# Mutating an antibody Fv against a HicA family toxin

The target was an addiction module toxin of the HicA family, from Bacillota.

Target sequence: MASWKDFRKFLLNDGWIFVRHGSRDDIYEKELPNGEILRTRVSKSSGEIGKGLFSQILKKDLGGITKEEFNKTLKKKKK

Starting design, numbered sequentially along each chain: VH: EVQLVQSGAEVKKPGASVKVSCKASGYTFTSFLMHWVRQAPGQGLEWMGRIYPEDGDTNYAQKFQGRVTMTRDTSISTAYMELSRLRSDDTAVYYCARTSLYYWGQGTLVTVSS VL: QSVLTQPPSVSEAPRQRVTISCSGSSSNIGETPVHWYQQLPGKAPKLLIYYNDKRPAGVSDRFSGSKSGTSASLAISGLQSEDEADYYCAAYDYITYSFVFGGGTKLTVL

Structure prediction before any mutation:
């Protein structure tokens, strides 16, 4: 459903900061106002994110946002 | 509580180098990017670069490429910014700031005069 | 010289409303959130607005932010003499992997 390109756009719109290139991934961080840090990886490949992996990303990396919240952020910026 | 405490003011001559320190406390130093931002007297804020303390990876603004070196010592939770071949227009307050620029150090005045 | 463009100064009478504009590009304000900083004389910048329109704890609701396209605006209502300061916008630029700032706007309360 979501692509790695869409996920990267979500990270930018949601205020994530690029940290470094990995071999197959780029690493991003987002500092929360309470001082906590979130970290996630975005594949350099094209294509769709596997359904199970996407669910894991939402829960573990993105602070537990819903698919609806993810899509709402992306929808505002998508053309 | 997050604190970023910078080294004291410095006076330098043109052609010299300066190394400003930024000691972090209250958080896991290696997990957060550290940015360096400067402000000349009466002027705006200027991003110089940043370091990722975990592996020491850096990204510098093109203007400072070749003159700036950012390092860290993870054993004492301290980041460093060194600027070489100083000239009078490098006179500024130099700030360290964490990942999203929410937390800033108190600033370090560097004066370059002959 | 600054990447983001702000007016150098704005002024308005006490208890009135002022807006401060910030113009950027598709690689920064067009895609990433805008933050605003208040800088009092001799002090480090203080976060005033983050993620376009959100206020940190302790910041008055007289301050509000908005963003449209590649431009952003800070509004200050009910102006007080204590609001006299320099105001900076900032955003992350995803092409240069850096934060970019406006040149700053000096607010005078007449």
């Amino acid at each position: 459903m979501a692509s790695w390109k869409d996920f990267r756009k979500f990270l930018l719109n949601d205020g994530w900061i690029f940290v470094r290139h990995g071999s197959r991934d780029d690493i991003y961080e987002k500092e929360l106002p309470n001082g906590e840090i979130l970290r996630t990886r975005v594949s350099k490949s094209s294509g769709e994110i596997g359904k199970g992996l996407f669910s894991q990303i939402l829960k573990k990396d993105l602070g537990g946002i819903t698919k609806e919240e993810f899509n709402k952020t992306l929808k505002k910026k998508k053309k | 509580e997050v604190q970023l405490v910078q080294s004291g003011a410095e006076v330098k001559k043109p052609g010299a180098s300066v190394k400003v320190s930024c000691k972090a406390s209250g958080y896991t130093f290696t997990s957060f990017l550290m940015h360096w931002v400067r402000q000349a007297p009466g002027q705006g804020l200027e991003w110089m670069g940043r370091i990722y303390p975990e592996d020491g990876d850096t990204n510098y603004a093109q203007k400072f490429q070749g003159r700036v070196t950012m390092t860290r010592d993870t054993s004492i939770s301290t980041a460093y910014m060194e600027l070489s071949r100083l000239r009078s227009d490098d006179t500024a307050v130099y700030y360290c700031a964490r990942t999203s620029l929410y937390y800033w150090g108190q600033g370090t005045l560097v004066t370059v005069s002959s | 010289q600054s990447v983001l463009t702000q007016p150098p100064s704005v002024s308005e009478a006490p208890r009135q409303r002022v807006t401060i504009s910030c113009s950027g590009s598709s690689s920064n304000i067009g895609e990433t959130p805008v933050h605003w900083y208040q800088q009092l004389p001799g002090k480090a910048p203080k976060l005033l607005i983050y993620y376009n329109d959100k206020r940190p704890a302790g910041v008055s609701d007289r301050f509000s932010g908005s963003k449209s396209g590649t431009s952003a605006s800070l509004a200050i209502s009910g102006l007080q003499s204590e609001d006299e300061a320099d105001y900076y916008c900032a955003a992350y630029d995803y092409i240069t992997y850096s934060f970019v700032f406006g040149g700053g706007t000096k607010l005078t309360v007449l």

All structures and binding changes described here were computer predictions, not measurements.

## 1. VH L33->F

VH L33, in CDR-H1, rested against I17 and V19, hydrophobic residues on a target strand. With L33->F, predicted binding weakened sharply.

The variant could not be placed reliably on the target. Phenylalanine is also hydrophobic, but its ring is larger and more rigid, and it may not have fitted the space that leucine filled. The starting design was kept.

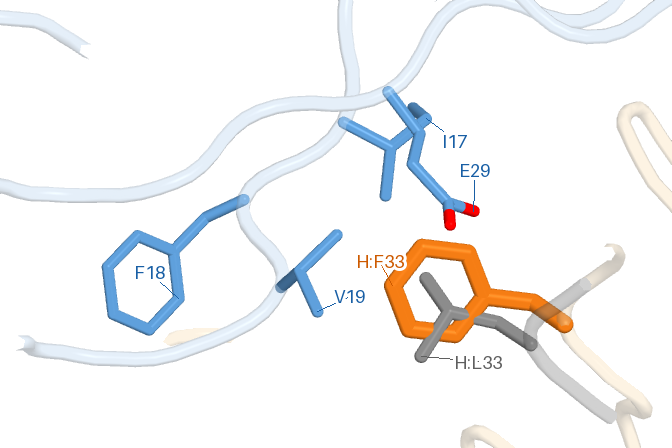
VH L33->F overlaid on the earlier design's pose near target I17, F18, V19 and E29, with the old side chain gray, the new one orange and the target's residues blue. Here and below, any dashes link polar atoms that lie close in one sampled model; a bond that most other predictions lack is treated as absent in the text.

## 2. VH D57->L

VH D57, in CDR-H2, only grazed target V19 and R20. Taken on its own, D57->L appeared to disfavor binding strongly in the model.

No dependable binding arrangement emerged, and such light contacts did not explain so large a loss. The negative charge may have complemented target R20, or aspartate may have helped to shape its own loop. The mutation was dropped.

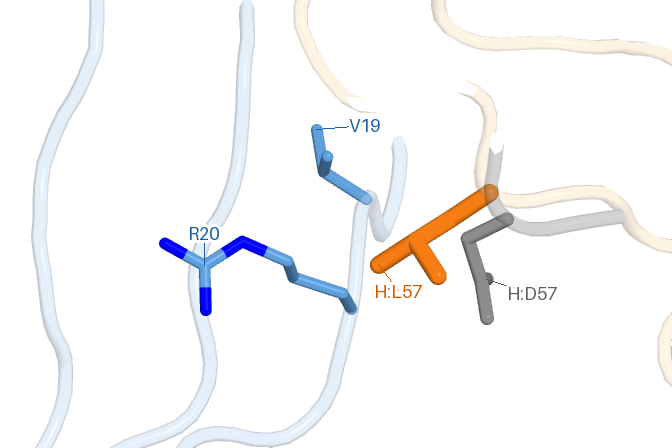
VH D57->L superimposed on the earlier design's pose, beside target V19 and R20.

## 3. VL P33->A

VL P33, in CDR-L1, lay against target N13 and G15, where a helix gives way to a loop. When introduced into this binder, P33->A severely impaired predicted binding.

The position of the complex became uncertain. Proline restrains the backbone, and its ring can nestle against a glycine, which has no side chain in the way. Alanine probably gave up some of both advantages, so proline stayed.

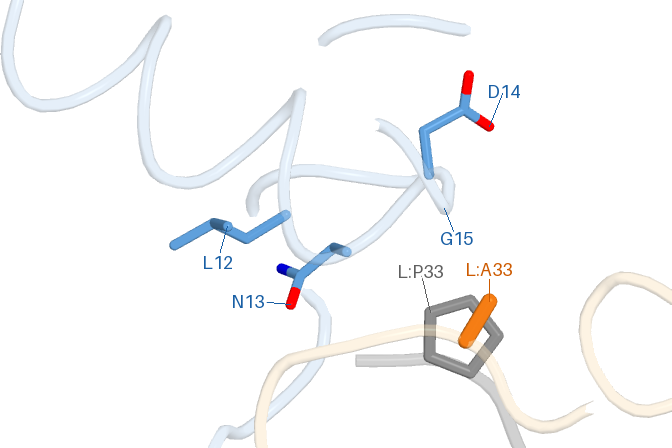
VL P33->A with target L12, N13, D14 and G15.

## 4. VL F99->Y

VL F99, in CDR-L3, touched target I17. The F99->Y variant, modelled in complex with the target, was seemingly a much weaker binder.

The model offered no trustworthy pose. Tyrosine adds only a hydroxyl, but that group needs room and a hydrogen-bonding partner, and the surroundings of an isoleucine may have supplied neither. Phenylalanine was retained.

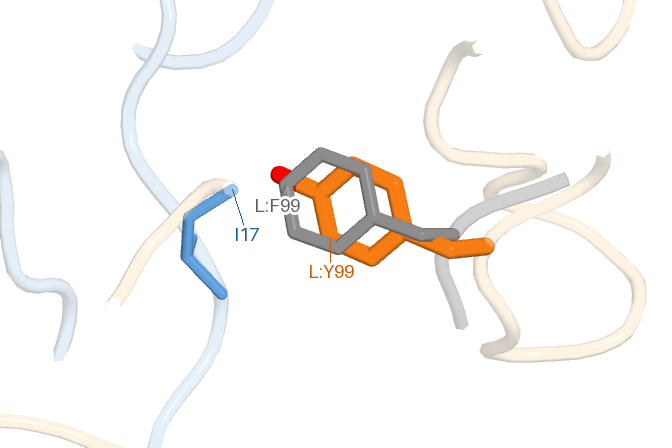
VL F99->Y laid onto the earlier design's pose, next to target I17.

## 5. VL Y50->V

VL Y50, a framework residue, leaned on P33 in a target loop. In the Y50->V variant, predicted recognition of the target was about equal to that of the best design so far.

Valine made no lasting contact with the target, while neighboring VL Y51 picked up a contact with target G15. The tyrosine's contribution was apparently either small or offset by that gain. With no clear benefit, the mutation was not carried forward.

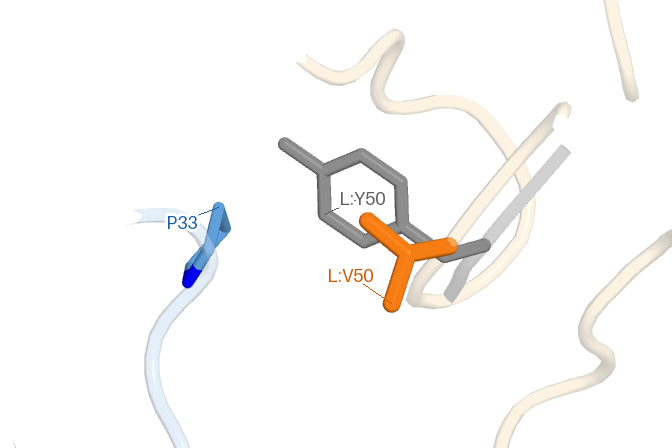
VL Y50->V near target P33.

## 6. VH Y52->N

VH Y52, in CDR-H2, sat against target V19 and hydrogen-bonded to target R39. Introduced into this binder, Y52->N was a major setback for predicted binding.

The variant found no convincing position on the target. Asparagine can form hydrogen bonds, but it was probably too short and polar to cover the valine while also reaching the arginine. Tyrosine remained.

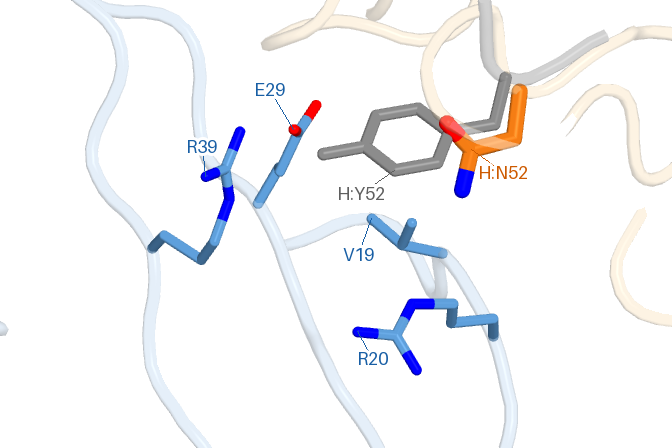
VH Y52->N overlaid on the earlier design's pose, with target V19, R20, E29 and R39.

## 7. VH F32->M

VH F32, in CDR-H1, contacted target E31, E36 and I37. With F32->M, predicted binding fell steeply.

No reliable complex was obtained. Methionine keeps the hydrophobic character in a long, flexible side chain, and the original contacts did not explain why it fared so poorly. It was set aside.

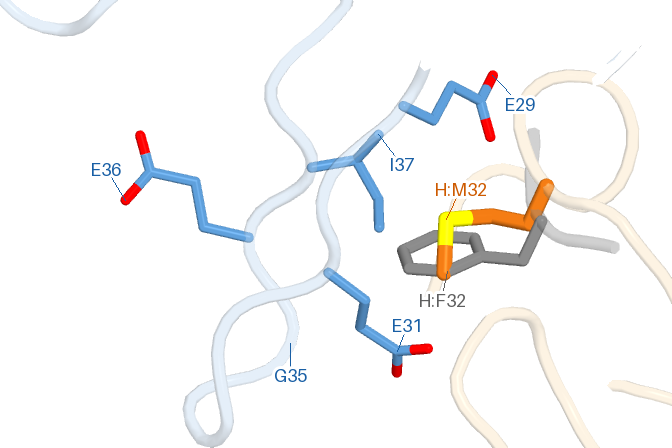
VH F32->M among target E29, E31, G35, E36 and I37.

## 8. VH F32->Y

The next variant gave that same phenylalanine, beside target E31, E36 and I37, a hydroxyl. Taken on its own, F32->Y appeared to be roughly neutral for predicted binding.

Tyrosine still touched target E31 and I37, lost E36 and formed a hydrogen bond to the backbone of target G35. The gain and loss may have balanced, since a new hydrogen bond must also pay for the water it displaces. The starting design remained the best design so far.

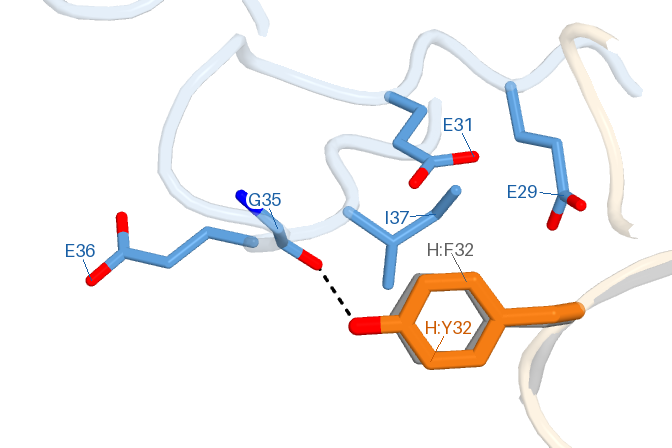
VH F32->Y with target E31, G35, E36 and I37.

## 9. VL F99->W

This variant returned to VL F99 and its contact with target I17. When introduced into this binder, F99->W greatly impaired modelled binding.

Tryptophan still touched I17, but elsewhere the backbone of VH S31 lost its hydrogen bond to target R39, and VH T99 lost contact with target E31. The bulkier ring may have shifted how the Fv sat. Together with the tyrosine variant, this suggested little room for anything larger than phenylalanine, which was kept.

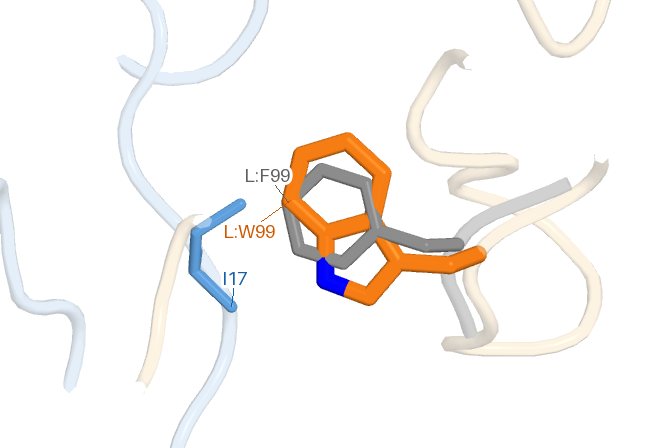
VL F99->W beside target I17.

## 10. VL Y92->F

VL Y92, in CDR-L3, lay against target I17 and hydrogen-bonded to the backbone of target F18. The Y92->F variant, modelled with the target, seemed a far weaker binder.

Its pose could not be established. Phenylalanine preserves the ring and removes only the hydroxyl, which pointed to the hydrogen bond with the target strand as an important anchor. The mutation was discarded.

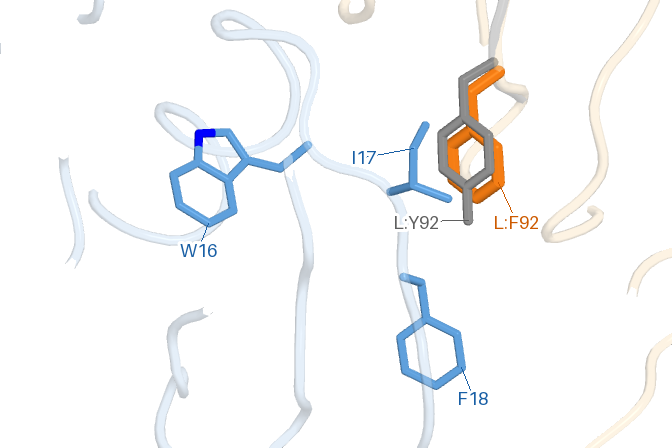
VL Y92->F superimposed on the earlier design's pose, near target W16, I17 and F18.

## 11. VH Y102->R

VH Y102, in CDR-H3, lay along target E31, L32 and P33. In the Y102->R variant, predicted recognition of the target was much poorer than in the best design so far.

The model did not settle on a credible complex. Although arginine could in principle pair with target E31, VH R98 already did so. Replacing a ring with a flexible, charged side chain probably sacrificed packing for little return, and the mutation was not adopted.

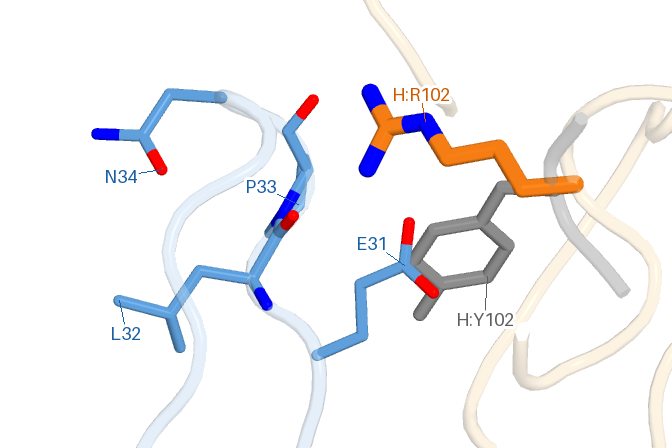
VH Y102->R laid onto the earlier design's pose, alongside target E31, L32, P33 and N34.

## 12. VL Y92->W

VL Y92, with its ring on target I17 and its hydroxyl bonded to the F18 backbone, was changed again. Introduced into this binder, Y92->W was a large setback for computed binding.

Again the placement was unreliable. Tryptophan has a hydrogen-bond donor, but it sits at a different position on a wider ring system. Both substitutions here were consistent with a need for tyrosine's precisely placed hydroxyl, so tyrosine stayed.

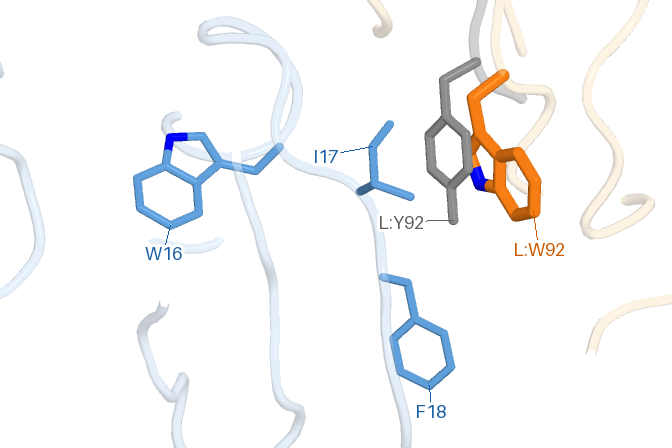
VL Y92->W overlaid on the earlier design's pose, with target W16, I17 and F18.

## 13. VH F32->S

Here a small polar side chain replaced VH F32, the ring that touched target E31, E36 and I37. With F32->S, predicted binding improved.

Serine contacted only I37. VH L33 now reached target E29, and VH R98 fitted more closely against target E31 and G35, although the hydrogen bond from the VH S31 backbone to target R39 was lost. Removing bulk may have let the neighbors settle against the target, which would fit the lack of any gain from methionine or tyrosine. This variant became the best design so far.

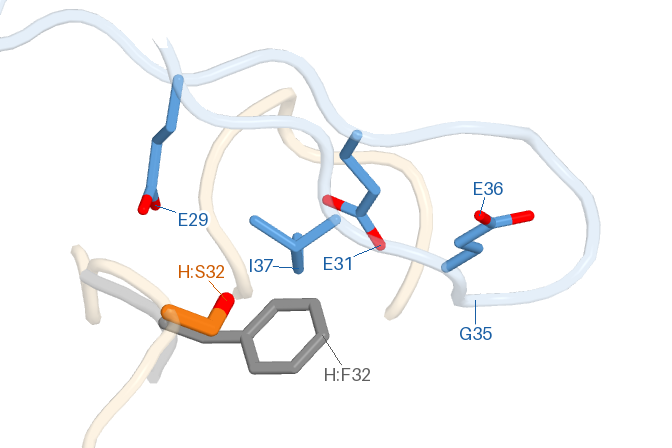
VH F32->S near target E29, E31, G35, E36 and I37.

## 14. VH Y102->F

In the design carrying VH S32, VH Y102 still contacted target E31, L32 and P33. Taken on its own, Y102->F appeared to favor binding in the model.

Phenylalanine kept E31 and L32 but no longer touched P33. VL E31 gained a salt bridge to target K77, and VL Y51 gained a hydrogen bond to the backbone of target E31. Meanwhile VH L33 and VH T99 lost contact with target E29, and VL Y51 with target D14.

The ring, which arginine had lacked, seemed to be the useful part, and shedding the hydroxyl may have allowed a small, favorable repositioning. The mutation joined F32->S in the best design so far.

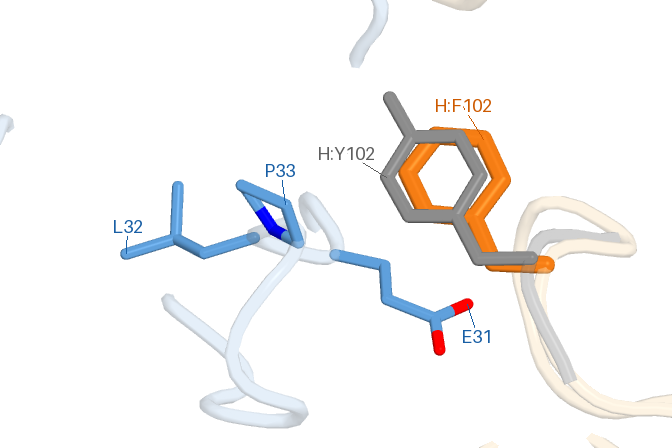
VH Y102->F against target E31, L32 and P33.

## 15. VH F102->G

The new VH F102 rested on target E31 and L32. When introduced into this binder, F102->G drastically impaired predicted binding.

No well-defined complex remained. Glycine removes the side chain entirely and loosens the backbone, so it probably cost both packing and CDR-H3 shape. Like the arginine variant, it suggested that this position needed a ring, and phenylalanine was retained.

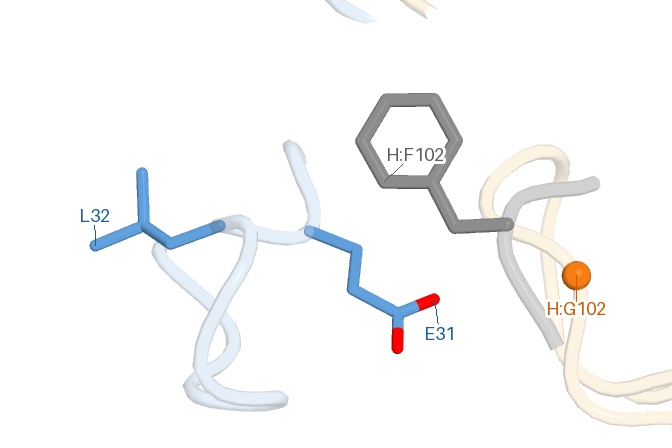
VH F102->G with target E31 and L32.

## 16. VL E31->D

VL E31, in CDR-L1, formed salt bridges with target K9 and K77, also lay against K77, and hydrogen-bonded to target N13 through both backbone and side chain. The E31->D variant, modelled with the target, was seemingly little different as a binder.

The shorter aspartate kept the K9 salt bridge and its own backbone's hydrogen bonding to N13, but lost K77 and the side-chain bond to N13. Those lost interactions apparently added little, so the K77 salt bridge was unlikely to explain the earlier gain from VH Y102->F by itself. Glutamate was kept.

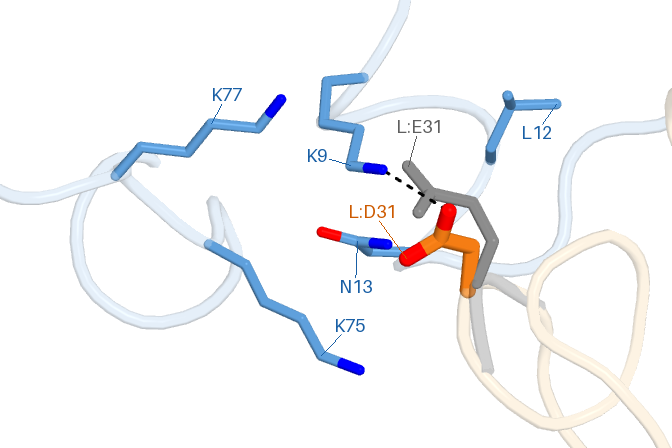
VL E31->D near target K9, N13, K75 and K77.

## 17. VH Y103->S

VH Y103, in CDR-H3, hydrogen-bonded to the backbone of target P33 and touched target G35. Introduced into this binder, Y103->S was an essentially neutral change for predicted binding.

Serine lost those contacts and merely brushed target E31, while VL E31 no longer lay closely against target K77. The tyrosine's hold on this target loop seemed dispensable, but serine offered no advantage and was not carried forward.

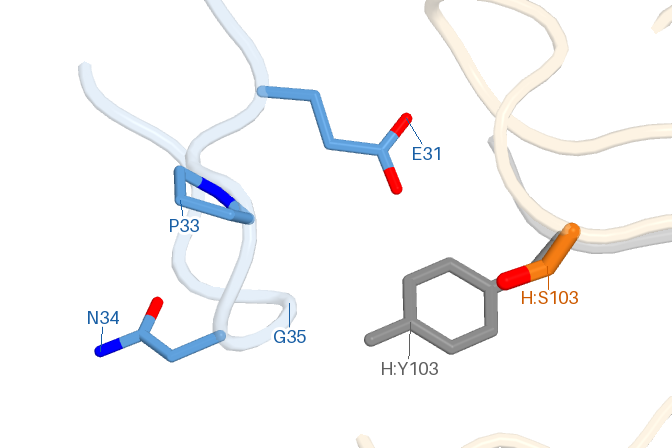
VH Y103->S with target E31, P33, N34 and G35.

## What the target wanted from a binder

The best design overall combined VH F32->S and VH Y102->F. It had a confidently modelled interface and was predicted to bind far better than the starting design.

Final design: VH: EVQLVQSGAEVKKPGASVKVSCKASGYTFTSSLMHWVRQAPGQGLEWMGRIYPEDGDTNYAQKFQGRVTMTRDTSISTAYMELSRLRSDDTAVYYCARTSLFYWGQGTLVTVSS VL: QSVLTQPPSVSEAPRQRVTISCSGSSSNIGETPVHWYQQLPGKAPKLLIYYNDKRPAGVSDRFSGSKSGTSASLAISGLQSEDEADYYCAAYDYITYSFVFGGGTKLTVL

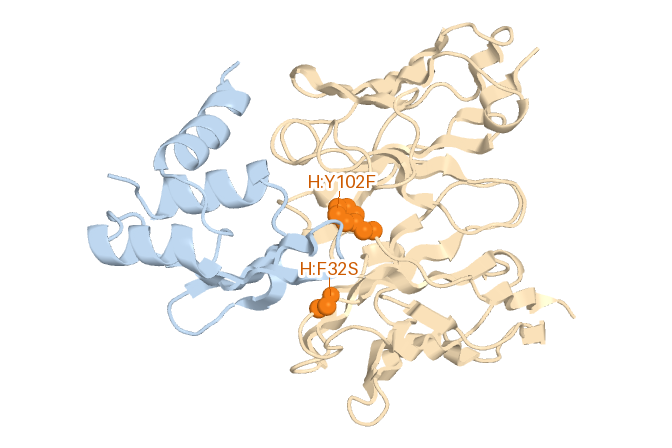
The whole final complex, with the target pale blue, the binder pale orange and the side chains that differ from the start as orange spheres.

The predictions favored closely fitted side chains on the target strand running from I17 to V19: leucine at VH 33, phenylalanine at VL 99, and tyrosines at VL 92 and VH 52 that combined packing with hydrogen bonding. They also favored proline at VL 33 against target N13 and G15, and aspartate over leucine at VH 57.

Around target E31, L32 and I37, the preferred combination was a small serine at VH 32 and a phenylalanine ring at VH 102. Salt bridges from VH R98 to target E31 and from VH D55 to target R20 appeared in both the starting and final models, although no mutation tested them. VL 50 tolerated valine, VH 103 tolerated serine, and VL 31 accepted either acidic residue.

The predictions argued against larger rings at VH 33, VL 92 and VL 99, against removing the hydroxyl at VL 92 or adding one at VL 99, and against shortening VH 52 to asparagine. Methionine at VH 32, alanine at VL 33, and arginine or glycine at VH 102 were likewise changes to avoid.